# Mutating a nanobody against a DUF2218 domain-containing protein

The target is a DUF2218 domain-containing protein: MPLSRAEIATPSGERLMSRLCQHWAHKFDVEQSEQQATITFEAGTCLMYAEPERLLVSIETLEEEHLDQLEGVVESHLVRMAKDEPLEIVWEN

The starting nanobody, numbered sequentially along its chain: EVQLVESGGGLVQAGESLRLSCAASGSIAGFTMVGWYRQPPGKQREGVAAIMPKNKEIYAESVKGRFAISKANAKNTVYLQMNSLRPEDTAVYYCKVLRFFRRYWGQGTQVTVSS

Co-folded model of the target and the binder:
Amino acid sequence: MPLSRAEIATPSGERLMSRLCQHWAHKFDVEQSEQQATITFEAGTCLMYAEPERLLVSIETLEEEHLDQLEGVVESHLVRMAKDEPLEIVWEN
Amino acid sequence: EVQLVESGGGLVQAGESLRLSCAASGSIAGFTMVGWYRQPPGKQREGVAAIMPKNKEIYAESVKGRFAISKANAKNTVYLQMNSLRPEDTAVYYCKVLRFFRRYWGQGTQVTVSS
């Protein structure tokens, strides 16, 4: 079962999540509340939950190859949107 | 707490069809993803088909054009129509639902396709 999770220590989780959702809203189906978001990509789903001191991210696909691709895409965009805030992103399979 | 019970598995010959059902103990209308996974003999569990938000369907390449996933929200049931079955489709088939960060699995149903 292709599944990856990351727990990202950050005080900016809601802002990062919102910016990521805004970035992809024109291309993918995005469902968002203040603390939760779901982005539906072509090959899988990215779920996010923002807590005051961390952002939880979960990616699920049907195939392992697509999981690796989505991990990279989501990570690179989060890092860019964090600007000067360093993020430590560790994917657990 | 959601319980899932699969049914409809069995022994069939190559080229035949089967329809699997997955009955959920609660509403499936609000789930983020519902889907089918399978575990072939001696192999790891792999994804088969899923229904994503707004009823987007995704399929593994090995089953595209042969399998069709569907759901009946009023019956809290997910289906997998499997056509043109091949011996390689032999596996235990599992229903899965994703309720945000929570995942629920069924017990599995055996599908055996003889050549």

Every structure and every effect on binding here is a computer prediction, not a measurement.

## Met33 to Ile

The binder's Met33, in CDR1, rests against the target's Glu60. How does Ile affect the predicted bound state?

It is strongly destabilised, and no reliable pose emerges. A shorter, branched side chain may not fit where flexible methionine does.

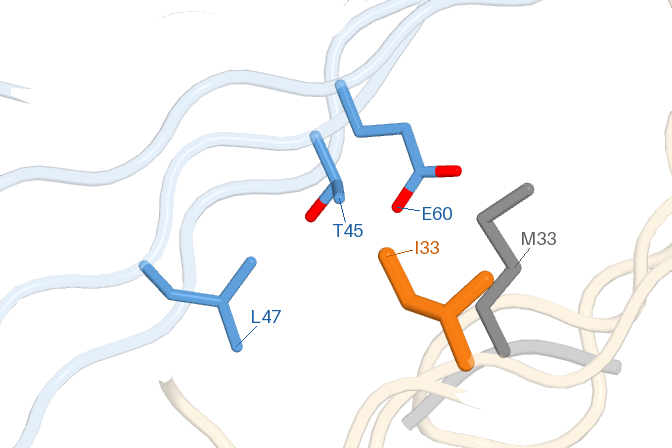
Met33 to Ile near the target's Thr45, Leu47 and Glu60, with the old side chain gray, the new one orange and target residues blue. Each close-up shows one of several predicted models, with close polar atoms joined by dashes; the text counts only contacts that most of the models share.

## Lys54 to Tyr

In CDR2, Lys54 lies against the target's Asp29 and forms a salt bridge with it. Is Tyr likely to strengthen binding?

No, it probably weakens it. The placement becomes uncertain, plausibly because neutral tyrosine cannot replace the charge pairing.

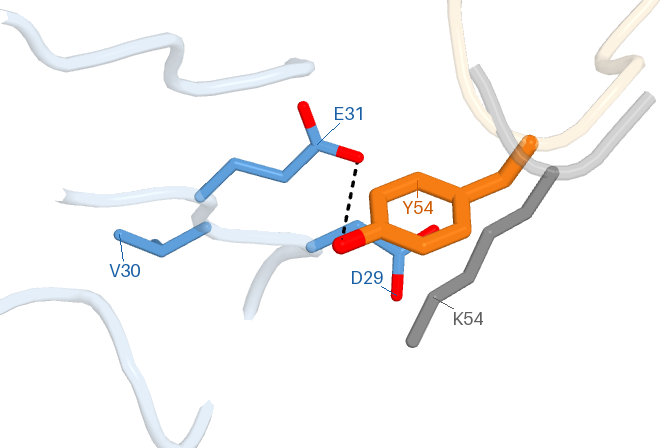
Lys54 to Tyr beside the target's Asp29, Val30 and Glu31.

## Lys56 to Val

Lys56, also in CDR2, packs against the target's Glu42 and hydrogen-bonds to the backbone of Phe41 and Glu42. In which direction does Val push predicted binding?

Sharply downward, leaving no dependable pose. Valine has neither the reach nor the amino group that this target loop seems to need.

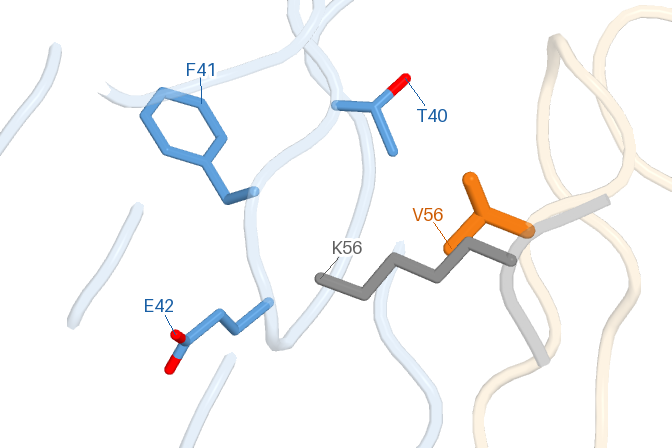
Lys56 to Val by the target's Thr40, Phe41 and Glu42.

## Phe101 to Ile

Phe101, in CDR3, spreads across the target's Leu47, Met48, Tyr49, Leu56 and Ser58. What is the predicted consequence of Ile for binding?

A steep decline, with no convincing complex. Isoleucine is hydrophobic too, but probably cannot cover these strands as a flat ring does.

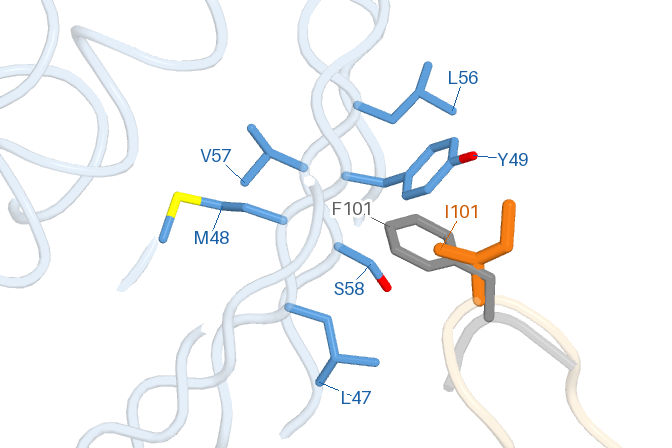
Phe101 to Ile over the target's Leu47, Met48, Tyr49, Leu56 and Ser58.

## Phe100 to Ile

The neighbouring Phe100 sits on the target's Gln36, Leu47 and Tyr49. Is the Ile candidate predicted to be better, worse or tied?

Much worse. With the pose unresolved, the cause is a guess, but a compact, branched side chain may fall short of this surface.

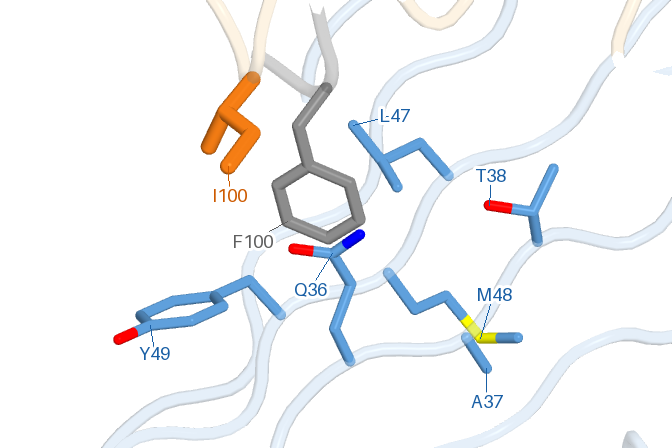
Phe100 to Ile near the target's Gln36, Leu47 and Tyr49.

## Leu98 to Arg

Leu98, in CDR3, makes a hydrophobic contact with the target's Leu47. What does Arg do to the modelled bound state?

It stabilises it greatly, and this candidate becomes the running best. Arg98 hydrogen-bonds to the target's Ser58 and forms a salt bridge with Glu60, polar anchors that likely help in this setting. Meanwhile, the binder's Arg103 gives up its own bond to Ser58, Pro53 eases off the target's Thr40, and Lys96 leaves the target's Met1.

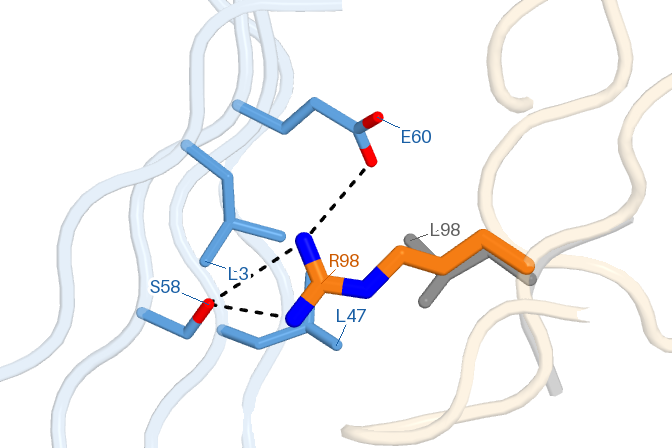
Leu98 to Arg among the target's Leu3, Leu47, Ser58 and Glu60.

## Pro53 to Leu

In the running best, Pro53 of CDR2 only grazes the target's Asp29, Glu31, Thr38, Thr40 and Thr45. Should Leu be expected to strengthen binding?

No, it probably weakens it severely, and no trustworthy pose remains. A greasy side chain seems a poor match for these acids and hydroxyls.

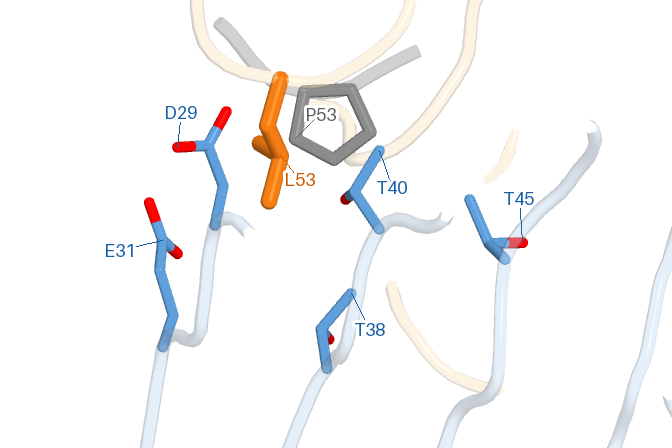
Pro53 to Leu facing the target's Asp29, Glu31, Thr38 and Thr40.

## Phe101 to Trp

Phe101 still covers the target's Leu47, Met48, Tyr49, Leu56 and Ser58. Which way does Trp move predicted binding?

It stays about level, so Phe is kept. Trp101 retains Leu47, Leu56 and Ser58, trades Met48 and Tyr49 for the target's Arg5 and Val57, and adds a backbone hydrogen bond to Arg5. The gains and losses appear to cancel.

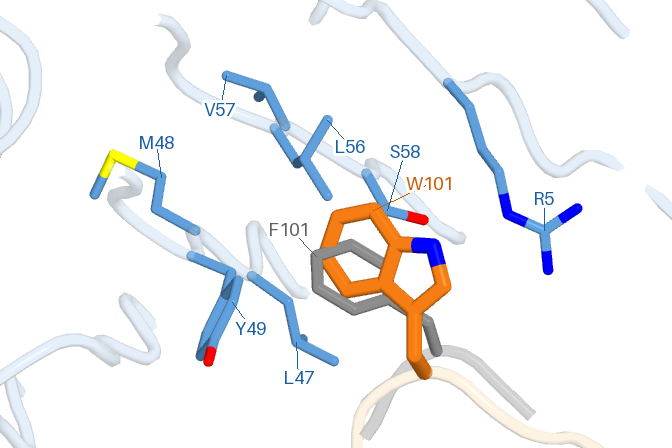
Phe101 to Trp with the target's Arg5, Leu47, Leu56, Val57 and Ser58.

## Phe101 to Tyr

Tyr adds just a hydroxyl to the ring lying on that same target patch, from Leu47 across to Ser58. What follows for binding in the model?

A large decline. Tyr101 holds on to Leu56 alone, and new packing elsewhere, of the binder's Ala50 on the target's Leu62 and Arg98 on Glu60, does not compensate. The hydroxyl may be hard to bury here, dislodging the ring.

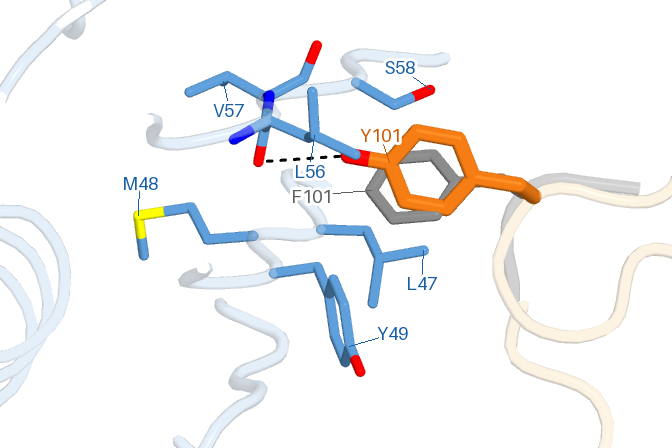
Phe101 to Tyr against the target's Leu47, Tyr49, Leu56 and Ser58.

## Thr32 to Asn and Arg103 to Lys

Thr32, in CDR1, touches the target's Leu47. Arg103, in CDR3, leans on the target's Leu3, near the like-charged Arg5. Is the predicted result of Asn32 with Lys103 better, worse or a tie?

Far worse. Asn32 keeps Leu47 and hydrogen-bonds to the target's Thr38, while Lys103 loses Leu3 but stays near Arg5. Although some contacts form elsewhere, Phe101 slips off Leu47 and Met48. That slip may be the cost, but neither mutation can be singled out.

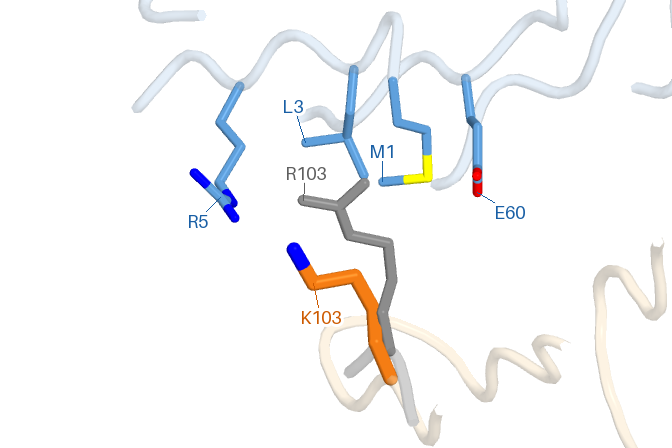
Arg103 to Lys near the target's Met1, Leu3, Arg5 and Glu60.

## Thr32 to Trp

Here Trp replaces the small Thr32 that meets the target's Leu47. How is the computed bound state affected?

It is heavily destabilised, with no clear docking arrangement. The indole ring is probably too bulky for the space.

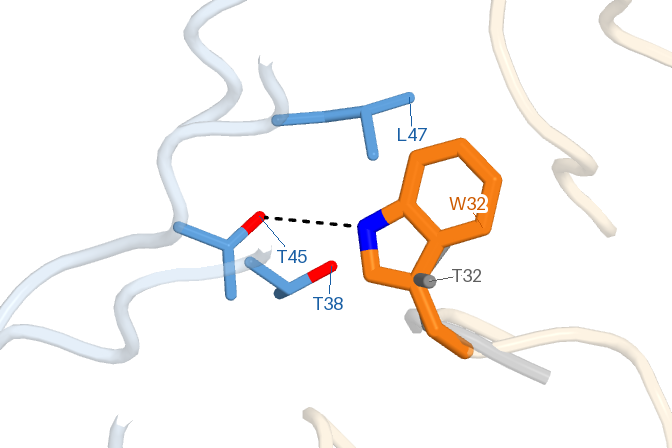
Thr32 to Trp beside the target's Thr38, Thr45 and Leu47.

## Phe100 to Met

In the running best, Phe100 packs against the target's Gln36. Is Met likely to bind more tightly?

No, it is predicted to be weaker. Met100 still reaches Gln36, and Lys96 regains the target's Met1, so the contacts do not explain the drop. Taken with the Ile result, it suggests that this position prefers a ring.

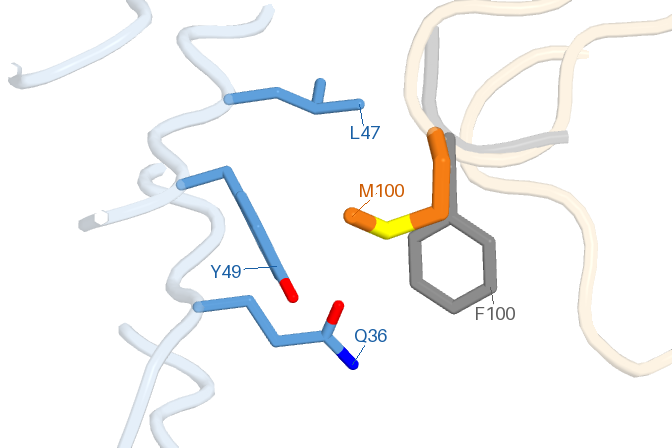
Phe100 to Met by the target's Gln36, Leu47 and Tyr49.

## Thr32 to Ile and Asn55 to Asp

Thr32 borders the target's Leu47, whereas Asn55, in CDR2, has no lasting target contact. Where do Ile32 and Asp55 together send predicted binding?

Essentially nowhere, and neither is kept. Ile32 maintains the Leu47 contact and Asp55 stays unengaged. The binder's Met33 picks up the target's Thr61, while Phe101 gains a backbone hydrogen bond to Arg5 and loses Met48, apparently an even exchange.

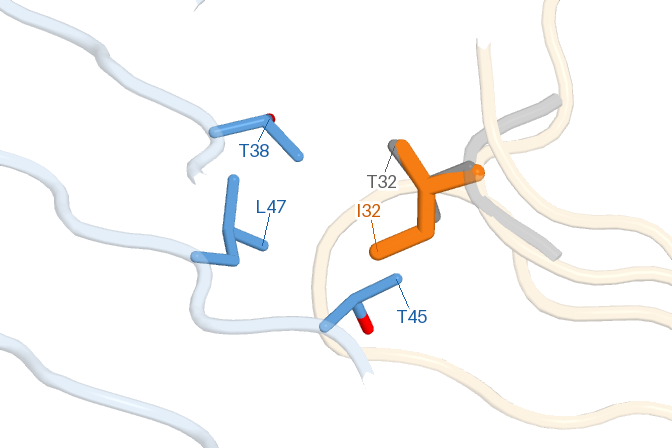
Thr32 to Ile next to the target's Thr38, Thr45 and Leu47.

## Lys56 to Arg

In the running best, the binder's Lys56 lies along the target's Glu42 and forms a salt bridge with it. What is the expected effect of Arg on binding?

Decline. Arg56 merely brushes the target's Thr40, Phe41 and Glu42, and the salt bridge is gone. Positive charge alone seems insufficient, and lysine's slimmer tip may fit this loop better.

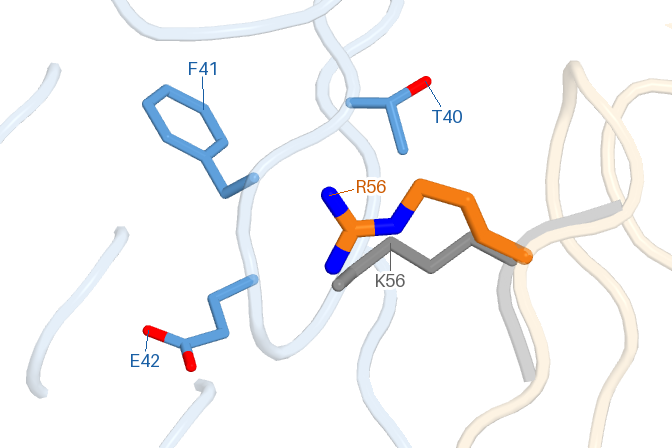
Lys56 to Arg at the target's Thr40, Phe41 and Glu42.

## Thr32 to Ile

This candidate changes only Thr32, the neighbour of the target's Leu47. Does the prediction for Ile come out better, worse or tied?

Roughly tied, so Thr stays. Ile32 also packs on Leu47, though Phe101 loses the target's Met48. Both residues are compact and branched, and threonine's hydroxyl appears dispensable.

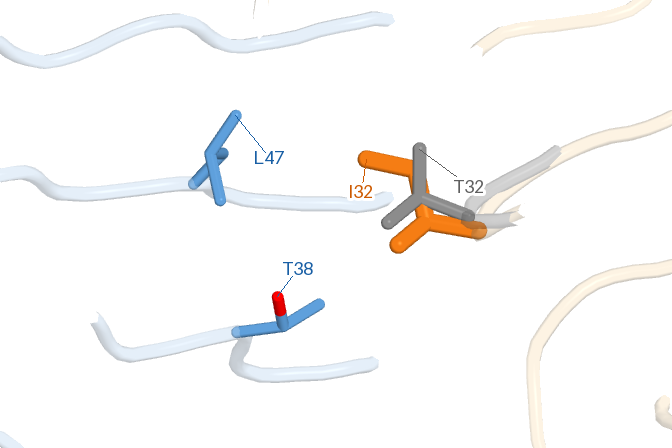
Thr32 to Ile alongside the target's Thr38 and Leu47.

## Thr32 to Ile and Arg98 to Leu

Thr32 contacts the target's Leu47, and Arg98 bonds with the target's Ser58 and Glu60. What do Ile32 and Leu98 do to the predicted bound state?

They destabilise it badly, and the model cannot settle on a pose. Since Ile32 alone is neutral, losing the polar anchors of Arg98 is the likely cause in this background.

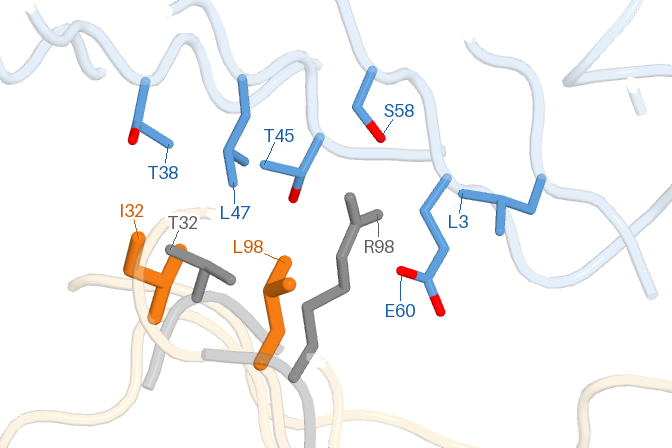
Arg98 to Leu and Thr32 to Ile near the target's Thr38, Leu47, Ser58 and Glu60.

## Thr32 to Pro and Arg103 to Lys

Thr32 sits against the target's Leu47, and Arg103 against Leu3, close to Arg5. Are Pro32 and Lys103 likely to strengthen binding?

No, they probably weaken it greatly. Both keep their packing partners, and Met33 and Arg98 add contacts, but Phe101 lets go of the target's Leu47, Met48 and Tyr49. Both Lys103 candidates disturb that ring, which casts suspicion on the lysine, though it is never tested alone.

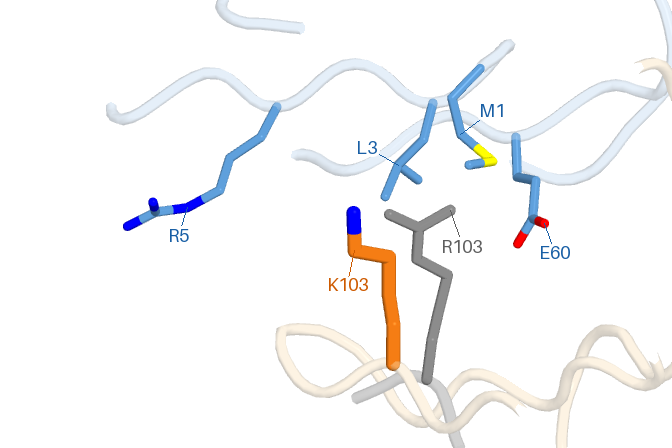
Arg103 to Lys with the target's Met1, Leu3, Arg5 and Glu60.

## Phe31 to Met and Pro53 to Arg

The binder's Phe31, in CDR1, makes no steady target contact, and Pro53 just skims the target's Asp29, Glu31 and nearby threonines. In which direction do Met31 and Arg53 push predicted binding?

Upward, and both join the running best. Arg53 forms salt bridges with the target's Asp29 and Glu31 and packs on Glu31 and Thr38, while Met31 stays unengaged. Charge pairing is a plausible explanation, although the two mutations are not tested separately.

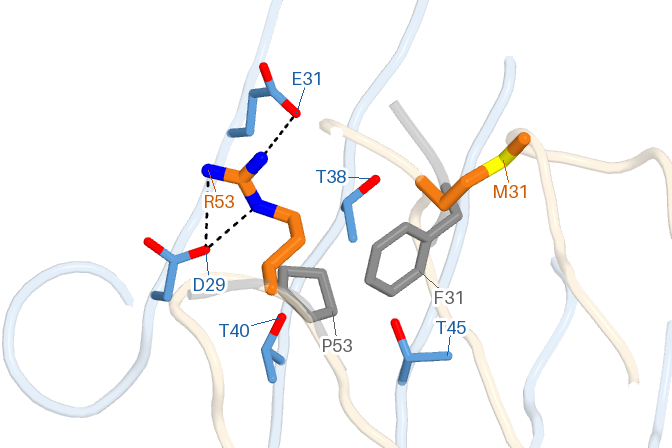
Pro53 to Arg and Phe31 to Met, shown with the target's Asp29, Glu31 and Thr38.

## Arg98 to Leu

With Met31 and Arg53 in place, Arg98 packs on the target's Leu47 and bonds with Ser58 and Glu60. What is the predicted consequence of returning to Leu?

Improvement, and the mutation is kept. Leu98 stays on Leu47, while Arg103 takes over Ser58 and Glu60. The binder's framework Gly47 gains a backbone hydrogen bond with the target's Leu62, although Thr32 loses Leu47, Met33 leaves Glu60 and Tyr37 loses its hydrogen bond there. Perhaps Arg53 now steadies the complex enough to make Arg98 unnecessary.

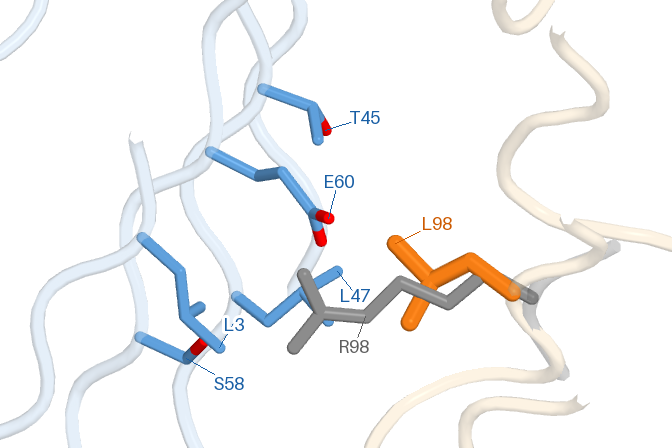
Arg98 to Leu amid the target's Leu3, Leu47, Ser58 and Glu60.

## The best design and what the predictions favor

The overall best differs from the start only by Phe31 to Met and Pro53 to Arg. It is predicted to bind far better, with a confidently modelled interface.

Its sequence is: EVQLVESGGGLVQAGESLRLSCAASGSIAGMTMVGWYRQPPGKQREGVAAIMRKNKEIYAESVKGRFAISKANAKNTVYLQMNSLRPEDTAVYYCKVLRFFRRYWGQGTQVTVSS

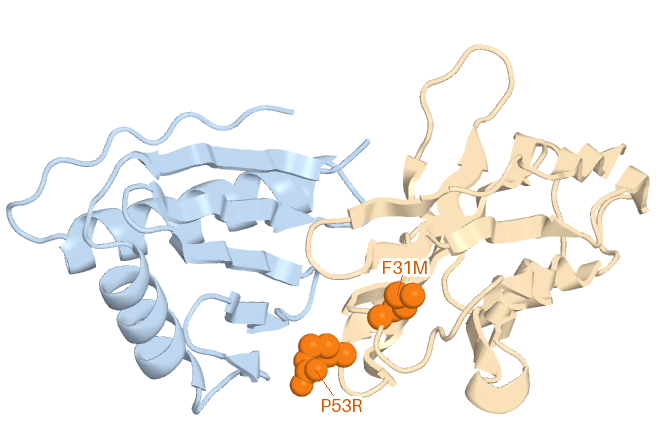
The final complex, with the target pale blue, the binder pale orange and side chains that differ from the start as orange spheres.

The predictions favor hydrophobic rings on the target's strands, flanked by positive charges. In CDR3, Phe100 and Phe101 cover the surface around the target's Leu47 and Tyr49. Trp is tolerated at 101, but Ile at either position, Met at 100 and Tyr at 101 all lose ground.

The target's acidic residues call for basic partners: Arg53 for Asp29 and Glu31, Lys54 beside Asp29, Lys56 at Glu42, and Lys96 and Arg103 for Glu60. Uncharged replacements at 53, 54 and 56 fare poorly, as does Arg at 56. Position 98 depends on its surroundings, favoring Arg in the starting background and Leu once Met31 and Arg53 are present.

In CDR1, the predictions favor keeping Met33 and a compact Thr or Ile at 32, avoiding the bulk of Trp. Framework residues complete the interface, with Tyr37 and Trp105 on the target's Met1, and backbone hydrogen bonds from Gly47 and Glu61 to the target's Leu62 and Glu63.